Minibinder mutants against a bacterial phosphoribosyltransferase domain-containing protein

The starting design is a 66-residue helical minibinder that lays its first helix across a largely hydrophobic face of the target, a bacterial phosphoribosyltransferase domain-containing protein. All structures and binding effects described here are computed, and none has been measured.

Target sequence: MLRQNRSVYLYNDAMKDSLARFKFRGDAKIIQAFERDFAAGFKAAYPSNTHTLIPIPLSGERLAERGFNQSELLASLLGMPVIFPLIRLNNEKQSKKSKTERLSAEKKFSAAENSAEGMNVILIDDIYTTGATLHQAAEVLLTAGKASSVSSFTLIRS

Starting design: NSEEEAFISLVSLMLMAIYFLPLKKLAEGGNPEVIRRMEETKARLRRKAKRMGIPEAERFVEKVVS

Backbone model:
Amino acid sequence: MLRQNRSVYLYNDAMKDSLARFKFRGDAKIIQAFERDFAAGFKAAYPSNTHTLIPIPLSGERLAERGFNQSELLASLLGMPVIFPLIRLNNEKQSKKSKTERLSAEKKFSAAENSAEGMNVILIDDIYTTGATLHQAAEVLLTAGKASSVSSFTLIRS
Amino acid sequence: NSEEEAFISLVSLMLMAIYFLPLKKLAEGGNPEVIRRMEETKARLRRKAKRMGIPEAERFVEKVVS
């Protein structure tokens, strides 16, 4: 089971007011402040340097549309080791190909066997809502991946 | 809800800008594939800002890409 989730921003009126007034200056100061807040939030939540980061993968369709994986970008800002053991499963057409053996009716992820063995890993994603995606990823990392623990860190908690 | 969606959209636009800026700098070196990826990302930034319908988002993007 997912041990915990921590997030940089809780959506609230104060943050809503700040961003709804749309005070993006369009310069490096705004972007640097964001990167600083993200890194500081991570250090506060996970002060140990013993963790390994796992970005949540996008579906192929979303990756083609966006051109990059936002969770991978976020992980790259933290200066911690990053691994990519998770494969996002398609609902239908990909399951025959990705499954020499798997039943995937409601399963969203698979993890390479033993890929996180003995590690304390932190899933990185952009938003935490119900946590359903993060819990499913944690399940496969704890089982097939053999992780010692799975936690998460997100930019926004909704 | 619509305010939360607007906030999520603004954050997503910011992340796209964070991805874009190193690419823009690297494209100054003249590599055609880097330039192509930079131009694609620029177009995505502009389309997202326009779809958001917020003048500040378009202004932010134009400052980032210029």

In helix 1, binder Phe7 sits against target Tyr11, Met15, Leu19 and Ile156, while binder Met14, Leu15 and Ile18 surround target Phe34. Binder Met16 and Tyr19 lie against target Phe68. From helix 2, Arg44 hydrogen-bonds to the backbone of target Ala64 and Glu65, and from helix 3, Phe60 meets target Phe24 and Gly26. Every mutation is in the binder, and each mutant is made from and compared with the parent, the best design so far.

Mutant 1. Methionine 16 to glutamine in helix 1, with alanine 57 to valine in helix 3, scores far below the parent. Met16 rests against target Phe68, and Ala57 has no stable contact. The mutant cannot be placed reliably, so the cause is unclear and could lie with either mutation.

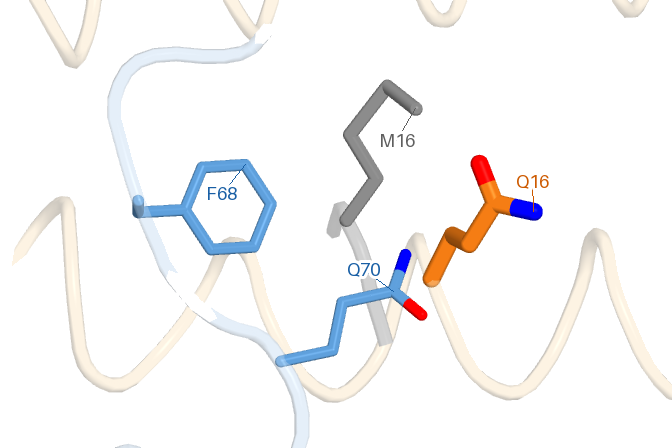
Methionine 16 to glutamine near target Phe68 and Gln70, with the old side chain gray, the new one orange and target residues blue. These views use one predicted model apiece and draw its polar contacts as dashes; the text counts only contacts that most of the models share.

Mutant 2. Leucine 15 to methionine, in helix 1, scores level with the parent and is not kept. Leucine fits among target Phe34, Gln70, Leu73 and Leu74, and methionine retains all but Leu73. The pocket appears to accept either flexible or branched hydrophobic side chains of this size.

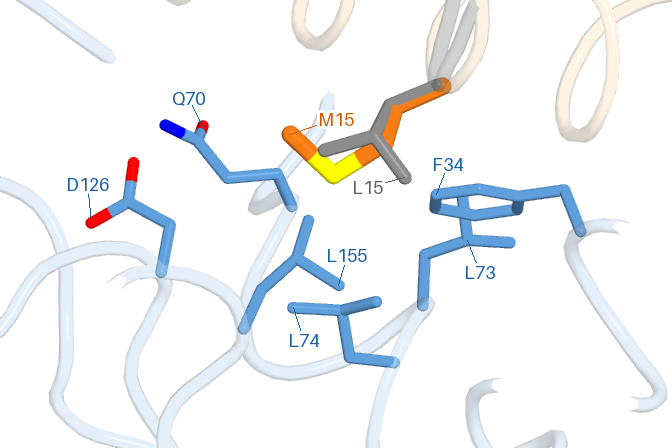
Leucine 15 to methionine among target Phe34, Gln70, Leu73 and Leu74.

Mutant 3. Phenylalanine 7 to leucine, together with phenylalanine 60 to leucine, is disfavored by the calculation. Leu7 keeps target Tyr11, Met15 and Ile156 but no longer reaches Leu19. Leu60 trades target Phe24 and Gly26 for Phe22 and Asp27. Binder Val11 also loses target Leu155, and binder Met14 loses target Ile31. Looser packing may explain the drop, though neither mutation is isolated.

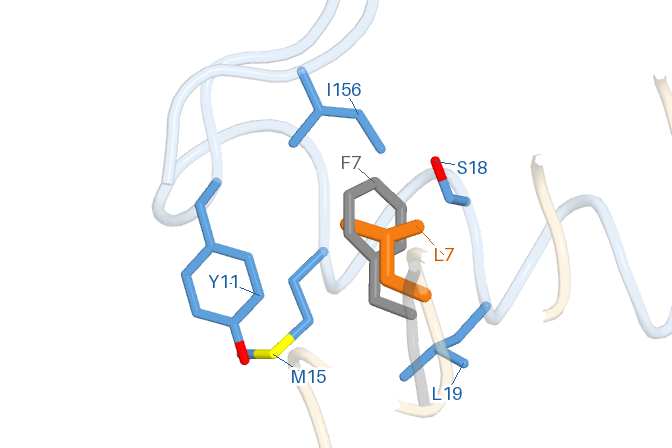
Phenylalanine 7 to leucine beside target Tyr11, Met15, Leu19 and Ile156.

Mutant 4. With serine 12 to proline and phenylalanine 60 to methionine, the binder is much less likely to bind, by the model. No dependable pose emerges. Proline cannot make serine's hydrogen bond to target Gln70 and tends to kink a helix, so it may distort helix 1. Replacing the ring that meets target Phe24 and Gly26 could also contribute.

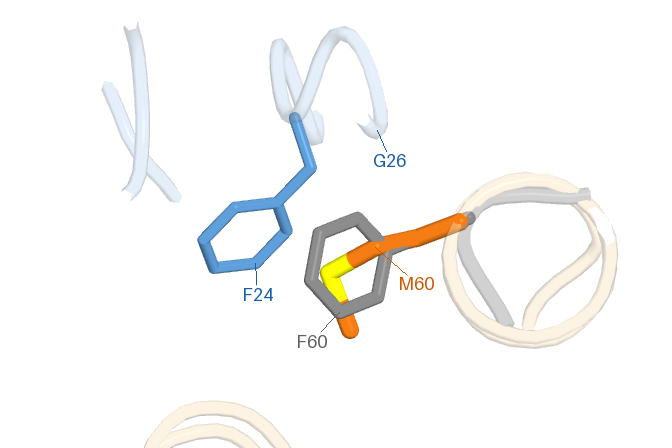
Phenylalanine 60 to methionine near target Phe24 and Gly26, with the mutant laid onto the parent's pose.

Mutant 5. Methionine 16 to arginine, alone, is strongly disfavored by the calculation. A neutral side chain against target Phe68 becomes a positive one in the neighborhood of target Arg66. With the pose uncertain, however, no contact explains the result. The starting design remains the parent.

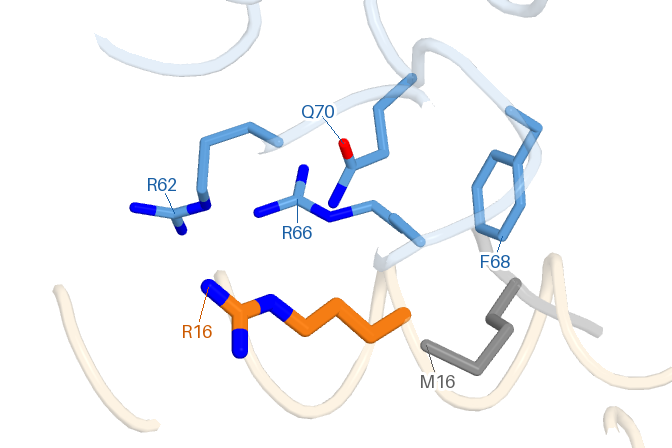
Methionine 16 to arginine near target Arg62, Arg66, Phe68 and Gln70.

Mutant 6. Methionine 14 to isoleucine, in helix 1, scores above the parent. Isoleucine keeps target Ile30 and Phe34 while giving up Ile31. Elsewhere, binder Phe60 reaches target Ile30, binder Asn1 hydrogen-bonds to target Tyr11, and binder Glu3 stops lying against target Lys16. The shorter, stiffer side chain may let the binder settle better onto this hydrophobic patch. This mutant becomes the parent.

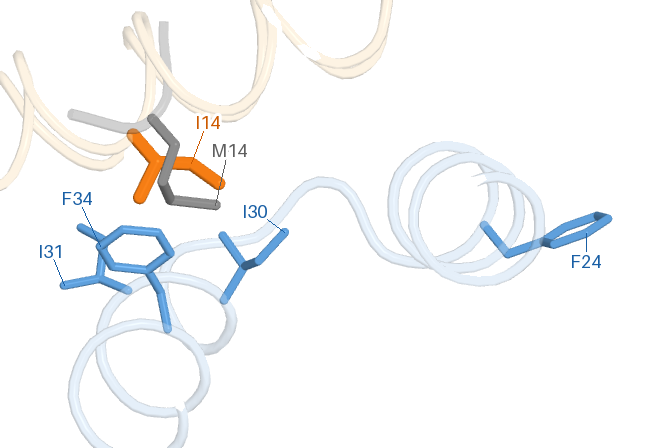
Methionine 14 to isoleucine beside target Ile30, Ile31 and Phe34.

Mutant 7. Arginine 59 to asparagine, in helix 3, is neither favored nor disfavored and is set aside. Arginine only grazes target Gly26, and asparagine has no stable contact, which suggests a peripheral position. A new contact between binder Ile54 and target Phe22 brings no evident benefit.

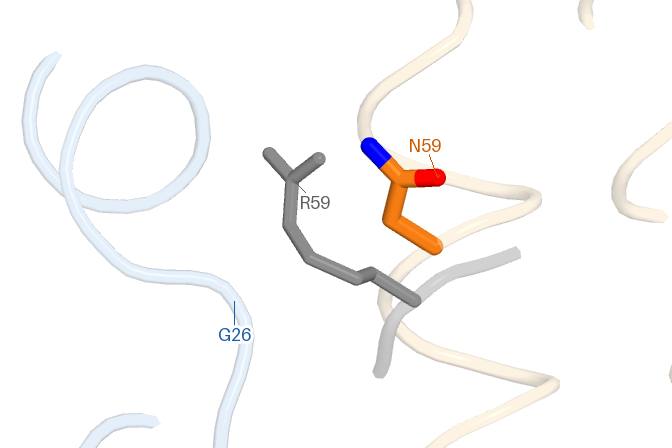
Arginine 59 to asparagine near target Gly26.

Mutant 8. Methionine 16 to arginine, paired with alanine 57 to tyrosine, is favored by the calculation. Arg16 keeps the contact with target Phe68, although it lies near the like charge of target Arg66. In this parent Ala57 touches target Phe22, whereas Tyr57 finds no stable partner. Binder Arg44 gains target Gly67, and binder Glu56 loses target Phe22. These contacts do not explain the gain. Given mutant 5, the effect of Arg16 seems to depend on context, perhaps on Ile14 or Tyr57. Both mutations are carried forward.

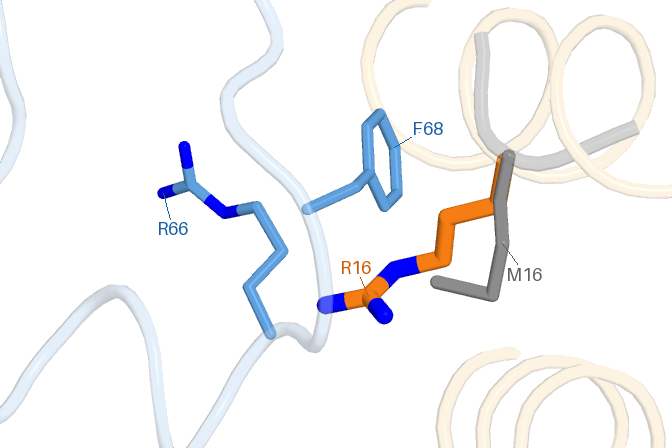
Methionine 16 to arginine beside target Arg66 and Phe68.

Mutant 9. Leucine 15 to methionine and proline 22 to glutamine, both in helix 1, make the design more likely to bind, by the model. Binder Met15 keeps all of leucine's contacts and adds target Leu155. Gln22 hydrogen-bonds to target Ser76, where proline has no stable contact, and removing proline may also steady the helix. Binder Arg16 now hydrogen-bonds to the backbone of target Arg66 and avoids its charge, while binder Phe7 loses target Tyr11. The level result of mutant 2 points toward Gln22, but that comparison uses another parent. Both mutations enter the parent.

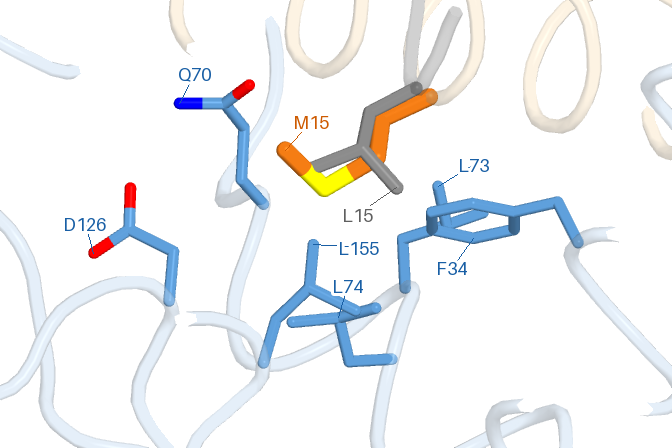
Leucine 15 to methionine among target Phe34, Leu73, Leu74 and Leu155.

Mutant 10. Leucine 21 to phenylalanine, with glutamine 22 to serine, scores below the parent. At this end of helix 1, Phe21 turns leucine's faint contact with target Ile31 into a firm one. Ser22 loses the hydrogen bond to target Ser76, probably because it is too short. That loss may outweigh the added packing, or the ring may carry its own cost.

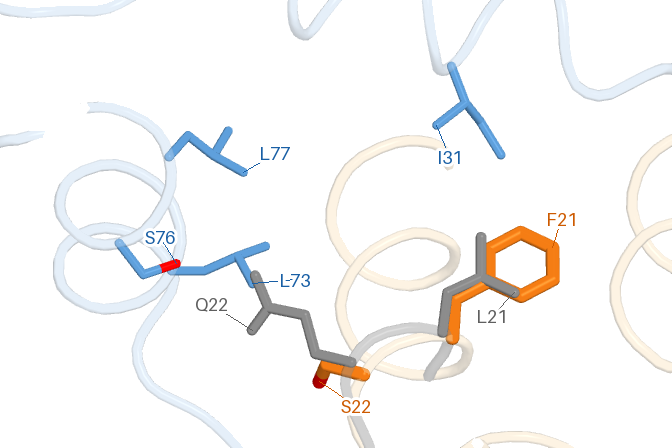
Glutamine 22 to serine and leucine 21 to phenylalanine near target Ile31, Leu73 and Ser76.

Mutant 11. Phenylalanine 7 to glycine, with tyrosine 19 to threonine, scores far below the parent and yields no reliable pose. In the parent, Phe7 covers target Tyr9, Met15, Leu19 and Ile156, and Tyr19 lies against target Phe68 and Leu73. Losing both rings probably strips hydrophobic support from both ends of helix 1, and glycine may weaken the helix itself.

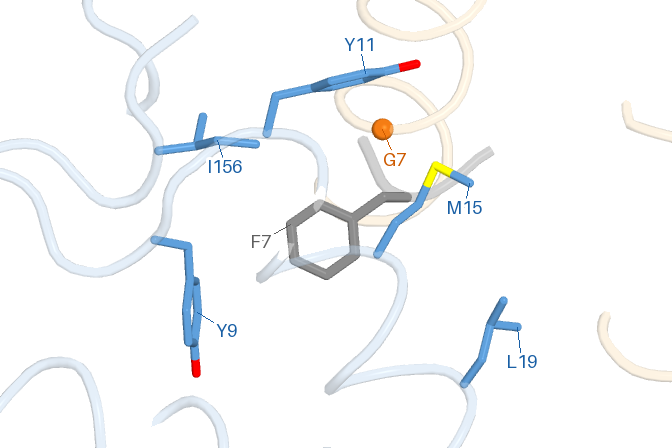
Phenylalanine 7 to glycine near target Tyr9, Met15, Leu19 and Ile156.

Mutant 12. Glutamate 3 to tryptophan and valine 11 to tryptophan, both in helix 1, leave the design less likely to bind, by the model. Glu3 only brushes target Tyr11, whereas Trp3 reaches target Met15 and Leu19. Trp11 keeps target Leu155 but exchanges Phe34 and Ile156 for Tyr9 and Ser18. Binder Met15 also loses target Leu155. Tryptophan may be too bulky for valine's site, though Trp3 could share responsibility.

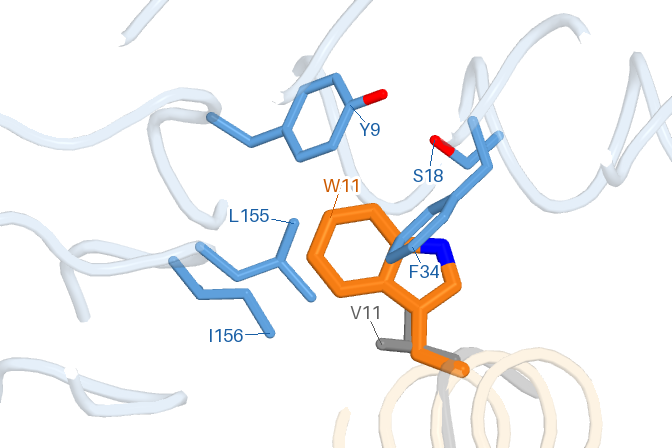
Valine 11 to tryptophan among target Tyr9, Ser18, Phe34, Leu155 and Ile156.

Mutant 13. Glutamine 22 to leucine, with tyrosine 57 to glutamine, is disfavored by the calculation. Leucine cannot form the side-chain hydrogen bond to target Ser76, and Gln57 loses the contact that Tyr57 makes with target Lys23 in this parent. Neither finds a stable replacement. Together with mutant 10, this suggests that the Ser76 bond matters, although both mutants carry a second mutation.

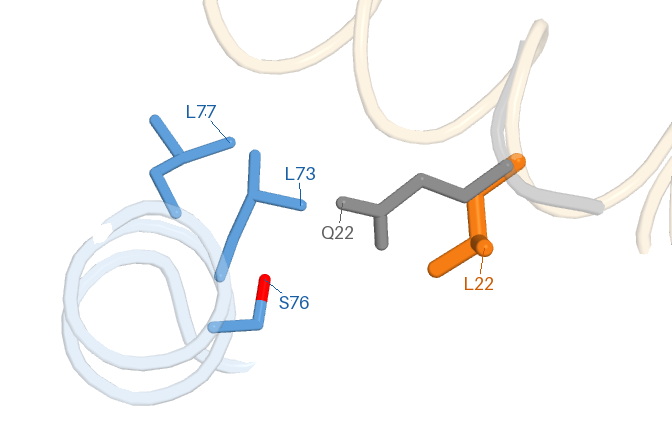
Glutamine 22 to leucine near target Leu73, Ser76 and Leu77.

Mutant 14. Phenylalanine 60 to leucine, alone, scores about the same as the parent and is not adopted. Leucine retains target Ala28, Ile30 and Ile31 and swaps Gly26 for Phe22, while binder Ile14 picks up target Ile31. Hydrophobic bulk seems sufficient here without a ring. This hints that Leu7 causes the drop in mutant 3, though the parents differ.

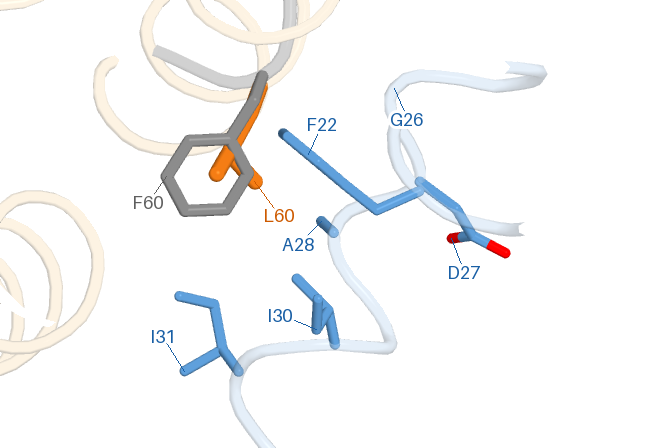
Phenylalanine 60 to leucine beside target Phe22, Ala28, Ile30 and Ile31.

Mutant 15. Arginine 16 to alanine, with isoleucine 18 to threonine, is about as likely to bind as the parent, by the model. Ala16 still touches target Phe68 but gives up the hydrogen bond to the Arg66 backbone. Thr18 keeps target Ile31, Glu35 and Leu73 and loses Phe34. New contacts from binder Leu21 to target Ile31, and from binder Arg44 to target Arg66 and Gly67, may compensate. The parent stays.

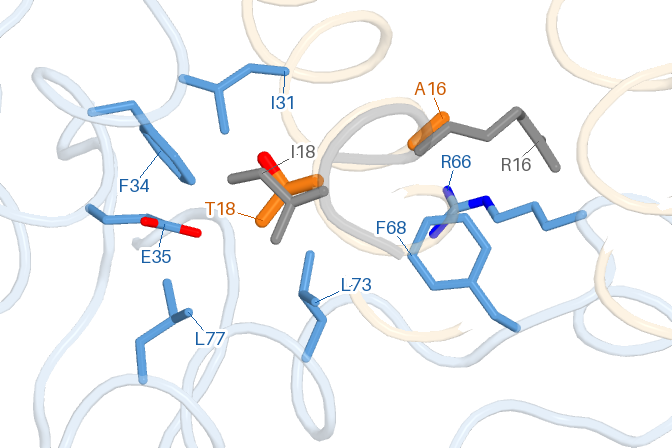
Isoleucine 18 to threonine and arginine 16 to alanine near target Ile31, Phe34, Arg66 and Phe68.

Mutant 16. Arginine 16 to lysine scores on a par with the parent and is not kept. Lysine, also long and positive, reproduces both the contact with target Phe68 and the hydrogen bond to the target Arg66 backbone.

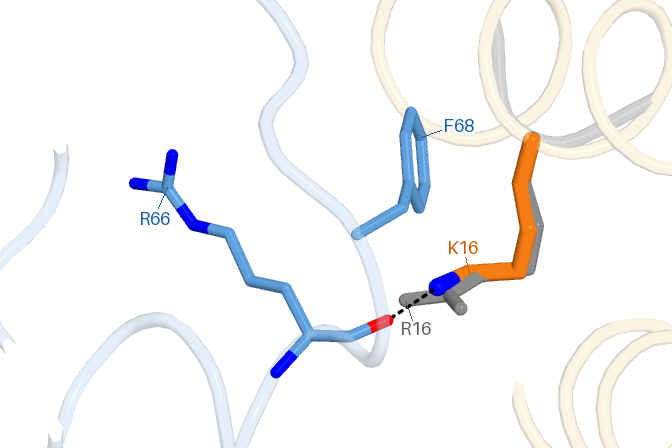
Arginine 16 to lysine beside target Arg66 and Phe68.

The best design is mutant 9, which differs from the start by Ile14, Met15, Arg16, Gln22 and Tyr57. It scores far above the starting design, and its interface is predicted with confidence.

Final design: NSEEEAFISLVSLIMRAIYFLQLKKLAEGGNPEVIRRMEETKARLRRKAKRMGIPEYERFVEKVVS

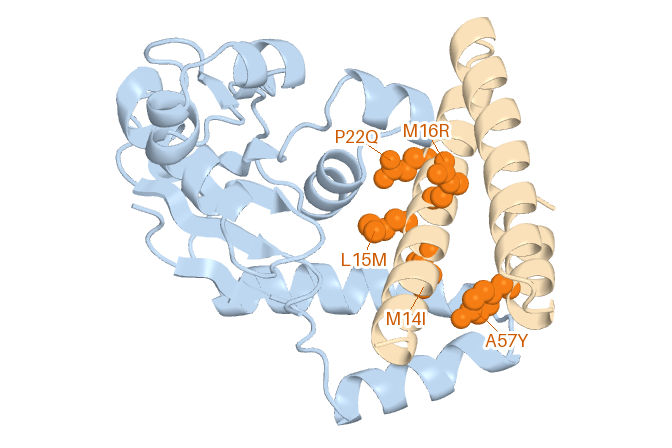
The final complex, with the target pale blue, the binder pale orange and side chains that differ from the start as orange spheres.

The predictions favor an unbroken helix 1 with a well-fitted hydrophobic face. That means an aromatic ring at binder position 7 for target Met15, Leu19 and Ile156, and a compact valine at 11 for target Phe34, Leu155 and Ile156. Isoleucine at 14 suits target Ile30 and Phe34, and methionine or leucine at 15 suits the pocket by target Leu74. Binder Tyr19 covers target Phe68 and Leu73, and phenylalanine or leucine at 60 covers target Ala28, Ile30 and Ile31.

At the rim, the predictions favor glutamine at 22, long and polar enough to reach target Ser76. Binder Arg44 keeps its backbone hydrogen bonds to target Ala64 and Glu65, and binder Tyr57 meets target Lys23, though neither is tested alone. Position 16 depends on context: in the final design it accepts arginine, lysine or, alongside Thr18, alanine, yet arginine is strongly disfavored in the starting design. On the evidence of paired mutations, the changes to avoid are proline at 12, shrinking the rings at 7 and 19, tryptophans at 3 and 11, and side chains at 22 that lose the bond to target Ser76.